Target, a bacterial methylated-DNA--protein-cysteine methyltransferase: MTSVTEVLIESRMETPIGLMIVLSDREGVLRALDWEDHEDRLHRLLRRQYPVPAVLRTGAMPDDIHKAMKRYFDGDLTAIDVLPVRTGGTAFQHRVWEGLRRIPAGETRSYGALADAIGHPAAVRAVGAANGANPIGIVVPCHRVIGANGSLTGYGGGLARKQWLLAHERRP

Starting design, a 78-residue minibinder: DEFDPLIPNYKNLSPAQRKAAYKEVRHEQILDDTLTAVIESVEKYAEENGLTKKQENALEKKALKTMKKTLKALFAAE

Folding the sequences together gives this model.
């Protein structure tokens, strides 16, 4: 893996749960998704993922990302499943995030069940840490993982957003 | 009046309470990073030595438990 300066394009979109911030690369691939009121978190996650600090520039949201997110919020819950994503991070983090994308909308998993599913049954705490380090909210659905007792702990976009997303995805 | 997204109730904390909260955040980050590194080191060891998945999982479980215990003891002694 080469240490290359990443250039990420920042764009914003109004949603029912706030002003969404998207980072995409020069190829238009989704690299981050977070919220205006959590911008400090977004920058911390980027700093941990990229050895050379990424260069952020303001630009247009790629059309496929904008359309998929609009459809998702309009009730077409699987519209985001086809979006390509690319992240920094460790190999273990990638396995956790890939495991998250296999959880269907309308379903949830415990942290333990996710750890089992990715072949690391003893690593529940590390899975939880990787879940919290997810740079691409919603599309990599860290909000679909909940505590074994049903608690809504550990969502970087805030508990209210997690509640909303889960309710939105359970639409009868 | 003051806010820190990593520290609950930041504005109502004294400077000493804020310092203690930052220390706890740092400890949790060190723990999480270290456990991730343990998982990846165990995977590398298992690959190089031809361990079965059952053997790898047993080693991973023991290594994670030992490292978590050690780091928590170190943090408590600070």
């Amino acid at each position: 893996m080469t240490s290359v300066t990443e250039v990420l394009i920042e764009s914003r979109m109004e949603t029912p749960i706030g002003l969404m911030i998207v980072l995409s690369d020069r190829e238009g691939v989704l690299r981050a998704l977070d919220w205006e009121d959590h911008e400090d978190r977004l920058h911390r996650l980027l700093r941990r993922q990229y050895p050379v600090p990424a260069v952020l520039r303001t630009g247009a949201m790629p059309d496929d990302i904008h359309k998929a997110m609009k459809r998702y919020f309009d009730g077409d819950l699987t519209a985001i499943d086809v979006l390509p994503v690319r992240t920094g991070g460790t190999a273990f983090q990638h396995r956790v995030w890939e495991g998250l994308r296999r959880i269907p909308a309308g379903e949830t998993r415990s942290y333990g069940a996710l750890a089992d599913a990715i072949g690391h049954p003893a690593a529940v705490r590390a899975v939880g840490a990787a879940n919290g380090a997810n740079p691409i909210g919603i599309v990599v659905p860290c909000h679909r993982v909940i505590g074994a007792n049903g608690s809504l702990t550990g969502y970087g976009g805030g508990l209210a957003r997690k509640q909303w997303l889960l309710a939105h995805e359970r639409r009868p | 009046d003051e806010f820190d997204p990593l520290i609950p109730n930041y504005k109502n904390l004294s400077p000493a309470q804020r310092k203690a909260a930052y220390k706890e955040v740092r400890h949790e980050q060190i723990l999480d990073d270290t456990l991730t590194a343990v998982i990846e080191s165990v995977e590398k060891y298992a690959e190089e030595n031809g361990l079965t998945k059952k053997q790898e999982n047993a080693l991973e479980k023991k290594a994670l438990k030992t490292m978590k215990k050690t780091l928590k003891a170190l943090f408590a002694a600070e």

The site on the target combined helical residues (D40, R41, R44, R47, R48, F92, Q93, R95, R125, A126 and A129) with loop residues (T90 and the stretch from G119 to A123). The binder's first helix ran past the target's R48, R125 and F92, its second helix lay along the G119 to A123 loop, and its N-terminal loop reached R44. All structures and binding effects described here were computed, and none was measured.

The first variant carried E24Q, which kept predicted affinity at the level of the starting design. Position 24, in the binder's first helix, made no lasting contact with the target as either glutamate or glutamine, so removing the charge had little to disturb. The starting design remained the current lead.

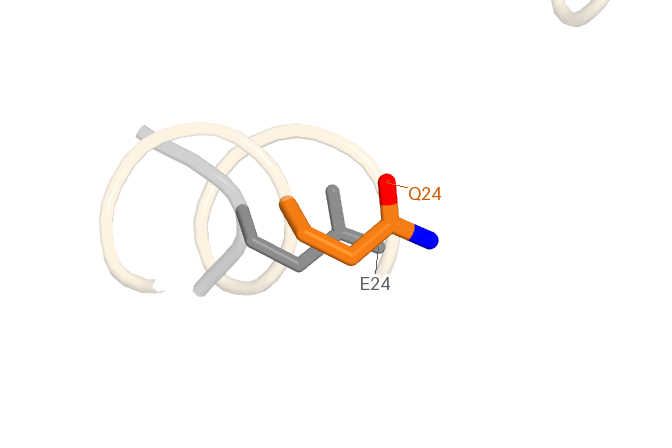
E24Q, with the old side chain in gray and the new one in orange; target residues, blue in these close-ups, are too distant to be drawn here. Only one of the repeated predictions is pictured each time, with dashes for its possible hydrogen bonds; the description keeps to bonds found in a majority of the models.

For D33A, the model indicated severely impaired binding. The aspartate, in the first helix, had formed a salt bridge with the target's R48, whereas alanine, short and uncharged, made no dependable contact. The size of the loss suggested that this ion pair was an important anchor, and D33 was retained.

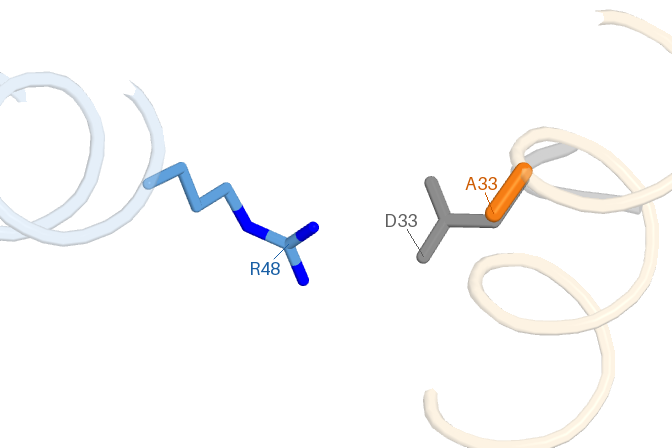
D33A beside the target's R48.

After L35F and E40M together, predicted binding was far worse than that of the current lead. In the first helix, L35 had rested against the target's R125, while E40 had hydrogen-bonded to T90 and to the backbone of A91 and F92, also lying against F92. The model could not place the variant reliably. A bulky ring may have crowded R125, and methionine is a poor substitute for a hydrogen-bonding carboxylate, but the two effects could not be separated. Neither edit was kept.

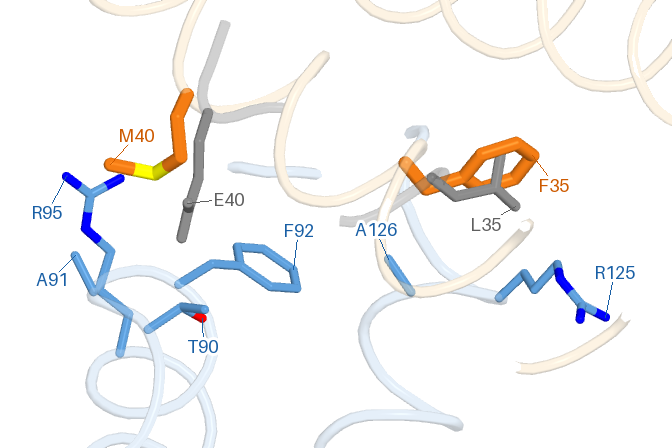
L35F and E40M with the target's T90, A91, F92, R95, R125 and A126.

The T36E variant showed better predicted binding. Threonine at this first-helix position had sat against the target's T90 and F92. Glutamate preserved that packing and added a hydrogen bond to T90, probably because its longer side chain could bring an acceptor within reach of the hydroxyl. Meanwhile, the binder's E40 lost its hydrogen bonds to T90 and the A91 backbone, along with its packing against F92. Position 36 seemed to have taken over part of that role, and the variant became the current lead.

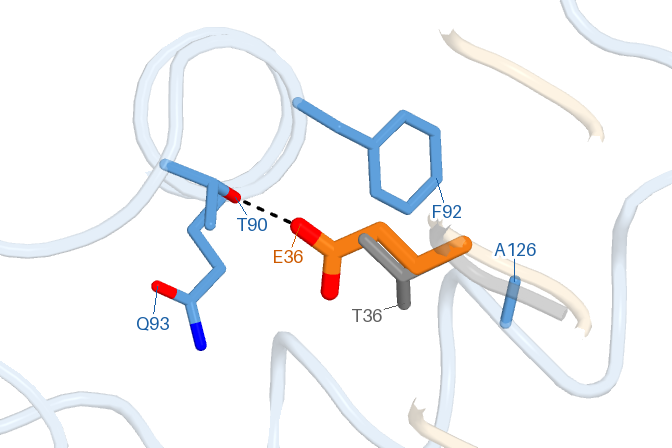
T36E among the target's T90, F92, Q93 and A126.

With L6E built in, the binder was predicted to be an essentially unchanged partner for the target. Leucine in the N-terminal loop had leaned on the target's R44, and glutamate did the same while adding a salt bridge. An exposed ion pair may barely repay the cost of displacing water from its charges, which could explain the absence of a gain. The edit was not carried forward.

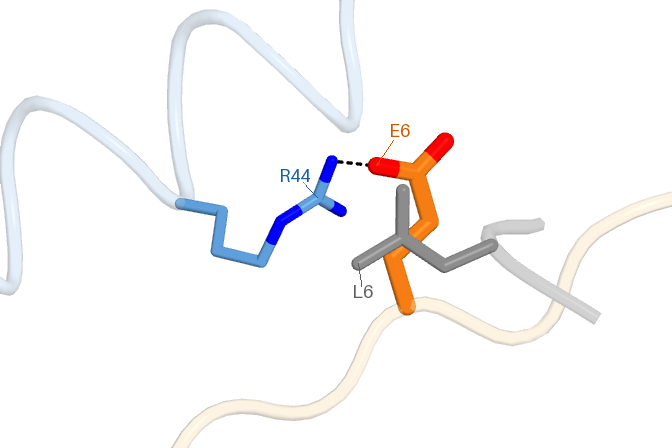
L6E next to the target's R44.

With P5D and K68E, the modelled binder held the target more firmly. In the N-terminal loop, proline had only grazed the target's D40 and R44, whereas aspartate settled against D40 and R41 and formed a salt bridge with R44. In the second helix, K68 had made no persistent contact, and E68 came just within reach of the target's R125. The binder's L35 also regained its packing against R125. Both edits made the binder more negative near arginines, a plausible source of the gain, although neither was tested alone. Both joined T36E in the current lead.

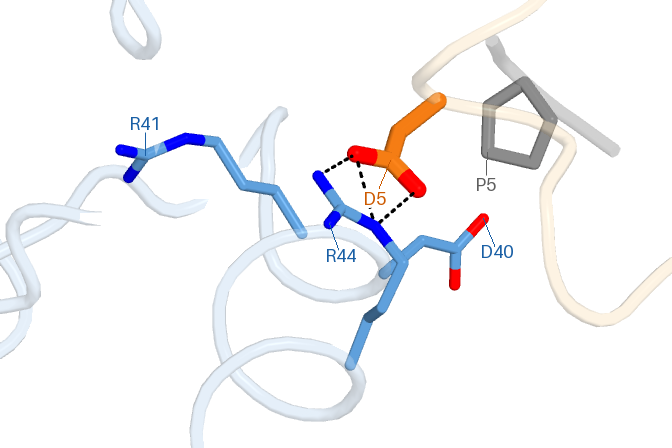
P5D with the target's D40, R41 and R44.

Taking this new lead as the baseline, T52S left predicted affinity about where it was. Position 52 lay in the loop between the binder's helices, and neither threonine nor serine engaged the target. The lost methyl group apparently mattered little, and the edit was set aside.

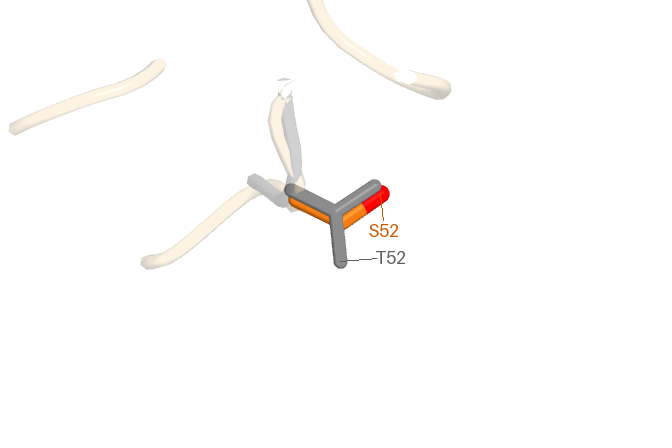
T52S, with no target residue near enough to be drawn.

When E24Q was tried again, now on the current lead, the model indicated unaltered binding. Both side chains again stayed clear of the target. The intervening edits had given this first-helix position no role at the interface, and E24 remained.

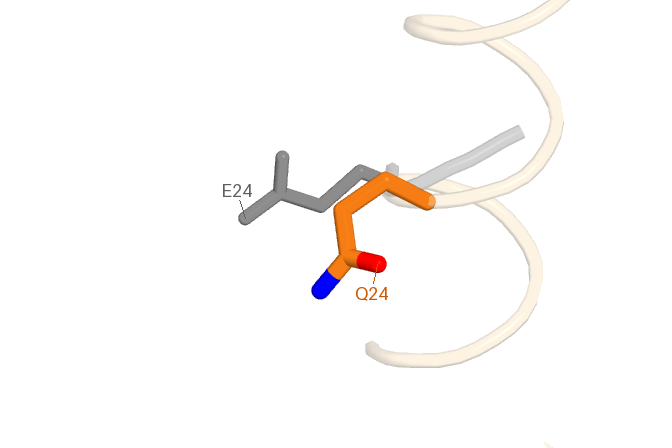
E24Q, with no target residue in drawing range.

Predicted binding after A77L was on par with that of the current lead. This position, at the end of the second helix, was out of contact before and after. The larger hydrophobic side chain found no target surface to cover, and it was not adopted.

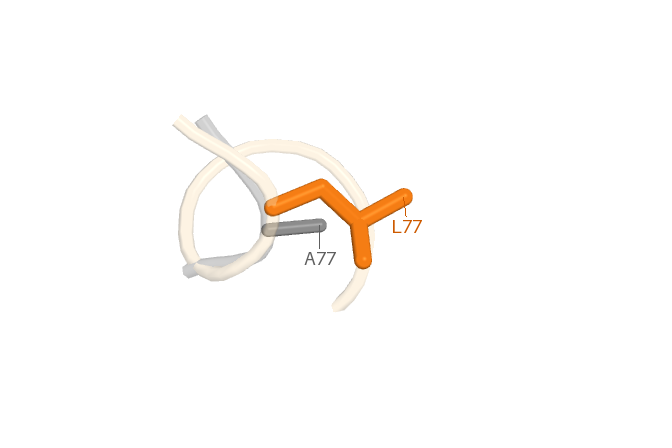
A77L, without any target residue close enough to show.

The variant combining L31Y and D32Q showed much poorer predicted binding. Both positions lay in the first helix, where L31 had pressed against the target's R125 and D32 had formed a salt bridge with it while touching A129. No trustworthy binding arrangement emerged for the variant. Glutamine removed a charge partner of the arginine and tyrosine added bulk beside it, so either or both could have been responsible. The pair was discarded.

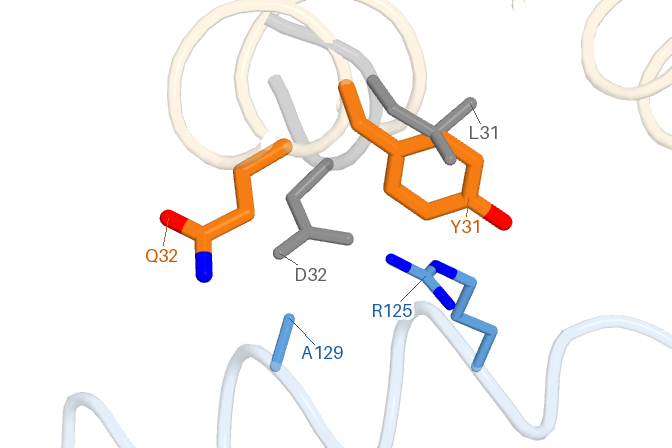
L31Y and D32Q near the target's R125 and A129.

With E60K introduced, the binder was expected to be a far looser partner. The glutamate, in the second helix, had lain against the target's H120 and hydrogen-bonded to it. With lysine, the model found no convincing placement for the binder. The edit replaced a hydrogen-bond acceptor with a donor and brought positive charge toward an arginine-rich surface, and both were likely liabilities. E60 stayed.

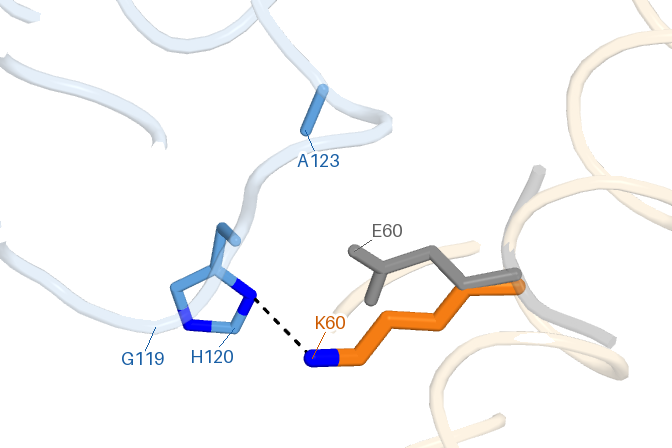
E60K facing the target's G119, H120 and A123.

With S41T, the binder was predicted to hold the target about as firmly as before. Although it belonged to the first helix, position 41 had no regular contact with the target in either form. The added methyl group offered nothing to the interface, and the current lead stood.

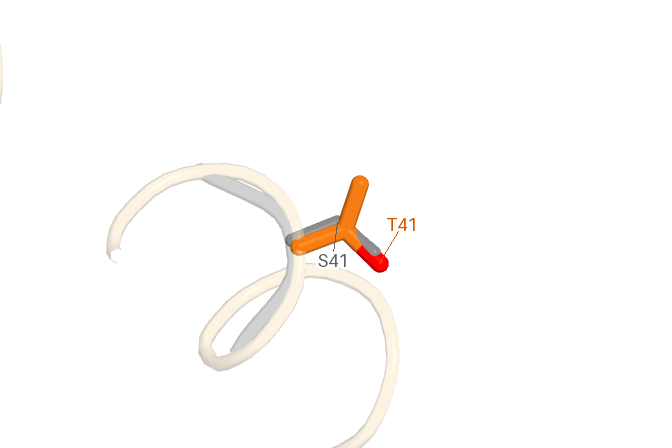
S41T, with no target residue close enough to appear.

Relative to the current lead, E28W with I39L sharply lowered predicted affinity. In the first helix, E28 had formed a salt bridge with the target's R125, and I39 had fitted against F92 and A123. The variant bound in a different orientation in the model, with tryptophan against R44 and R48, and leucine retaining F92 but losing A123. Losing the ion pair or reshaping the hydrophobic contact could have prompted the shift. Neither edit was isolated, and neither was kept.

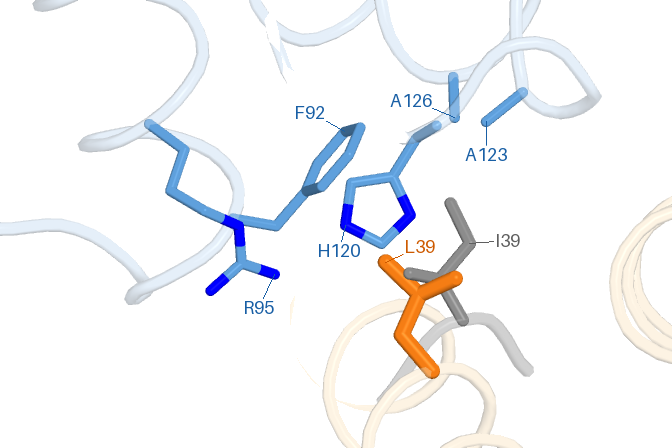
I39L amid the target's F92, R95, H120, A123 and A126.

For E2A, the model reported essentially unaltered binding. Glutamate and alanine at this N-terminal loop position both merely brushed the target's R44 and R47. An acid near arginines thus seemed to contribute little when it formed no firm pairing. The edit was left out.

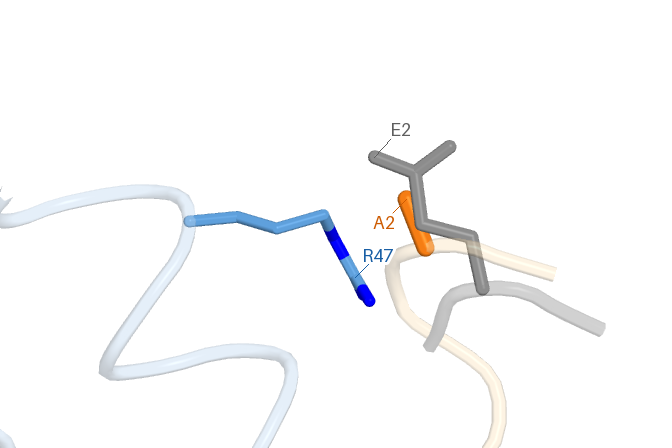
E2A near the target's R47.

After K61L and E68Y, both in the second helix, predicted binding was worse than that of the current lead. Leucine touched the target's A122 as lysine had, and tyrosine lay against R125, which glutamate had only skimmed. Elsewhere, the binder's E60 lost its packing against the target's H120, while the binder's K72 no longer sat close to the like-charged R125. The extra packing and the relief of that repulsion were evidently not enough, perhaps because an acid near R125 was lost or the helix sat differently. The cost could not be assigned to either edit, and both were dropped.

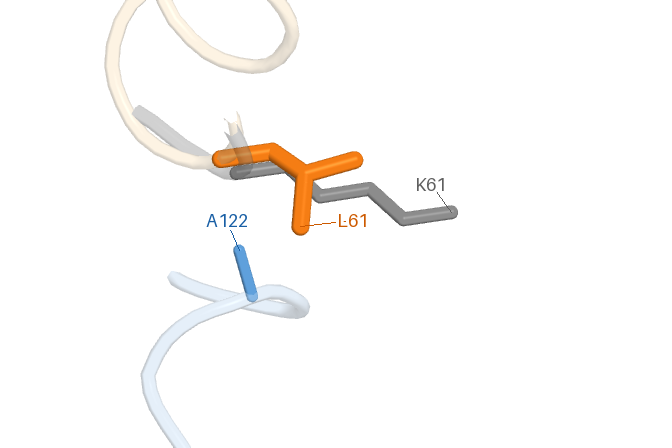
K61L beside the target's A122.

The E43D variant showed roughly unchanged predicted binding. Glutamate in the first helix had formed a salt bridge with the target's R95 and had both touched and hydrogen-bonded to H120. The shorter aspartate kept only the salt bridge, suggesting that the H120 contacts from this position were dispensable. The current lead retained E43.

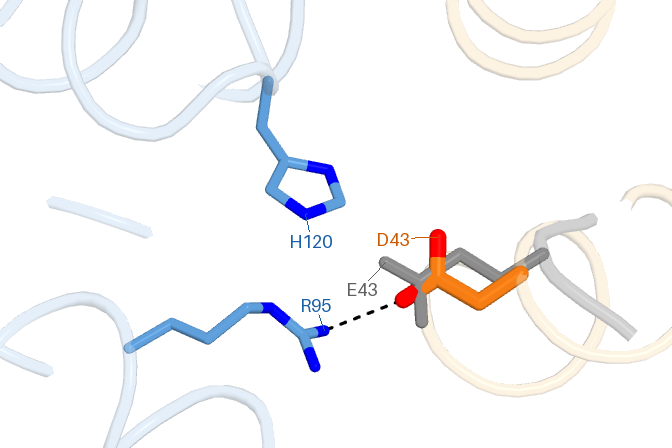
E43D with the target's R95 and H120.

With L6E and E60A engineered in, the binder was predicted to be a much looser partner. In the N-terminal loop, E6 again added a salt bridge to its packing against the target's R44. In the second helix, alanine gave up glutamate's hydrogen bond and packing with H120 and only skirted A122. L6E had been neutral on an earlier lead, so E60A was the likelier cause. Together with the lysine result, this pointed to a need for glutamate's own interaction with H120, beyond simply avoiding positive charge. Neither edit was retained.

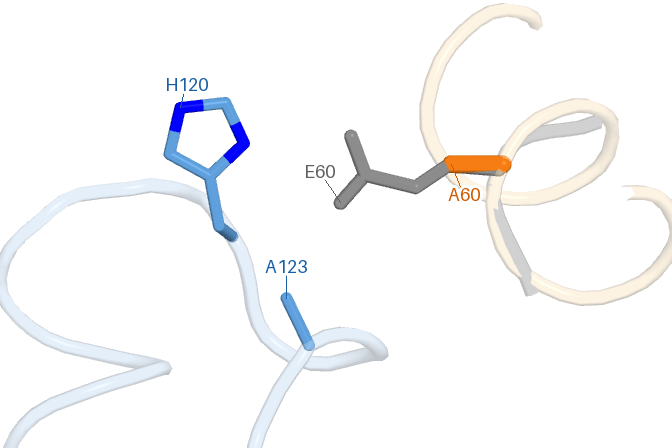
E60A with the target's H120 and A123.

With K61Y, the modelled binder held the target far less firmly. Tyrosine at this second-helix position touched the target's A122 just as lysine had, so the contacts did not explain the loss. Leucine here had also been part of a variant predicted to bind less well, so lysine's flexibility or charge may have mattered. K61 was kept.

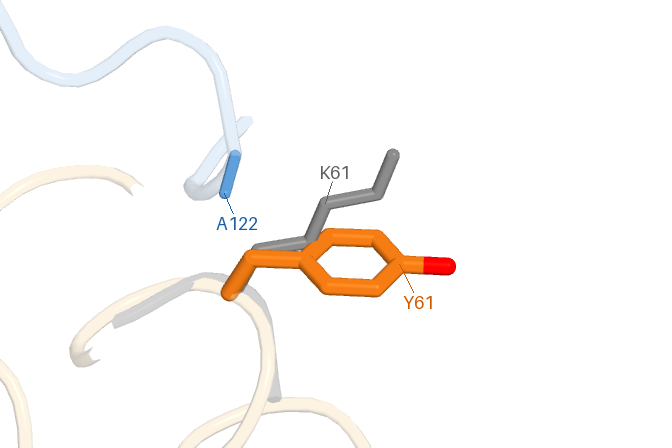
K61Y next to the target's A122.

The best design overall carried P5D, T36E and K68E. Its predicted binding was far better than that of the starting design, and its interface was modelled with confidence.

Final design: DEFDDLIPNYKNLSPAQRKAAYKEVRHEQILDDTLEAVIESVEKYAEENGLTKKQENALEKKALKTMEKTLKALFAAE

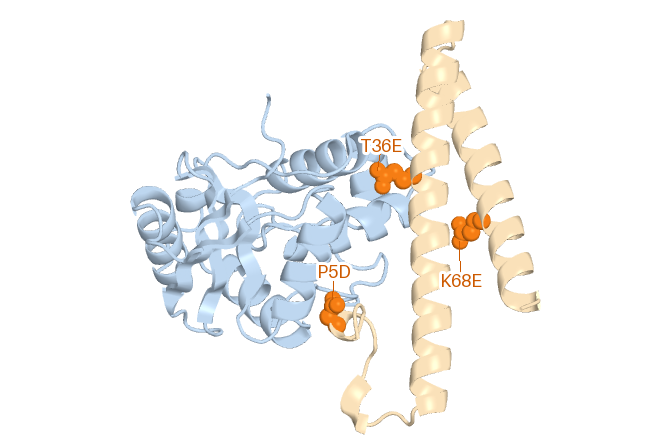
The whole final complex, with the target in pale blue, the binder in pale orange and the side chains that differ from the start as orange spheres.

For this target, the predictions favored a binder that placed acidic side chains where they could pair directly with arginines or accept hydrogen bonds. The clearest evidence was for the binder's D33 at the target's R48, E36 at T90 and F92, and E60 at H120. The binder's D5, at R44, and E68, near R125, were favored as a pair, and position 43, opposite R95, accepted either acid. Around the target's R125, the preferred arrangement kept the binder's E28 and D32 for charge pairing and L31 and L35 for packing, with I39 against F92 and A123, although these were tested only in combinations. Lysine remained the best of the side chains tried at binder position 61, beside A122.

The predictions argued against removing the acid at binder position 33 or 60, and against introducing aromatic bulk at the interface, since every variant that did so fared worse, though usually with a second edit present. An extra salt bridge from position 6 brought no predicted gain, and neither did edits at the peripheral or noncontacting positions 2, 24, 41, 52 and 77.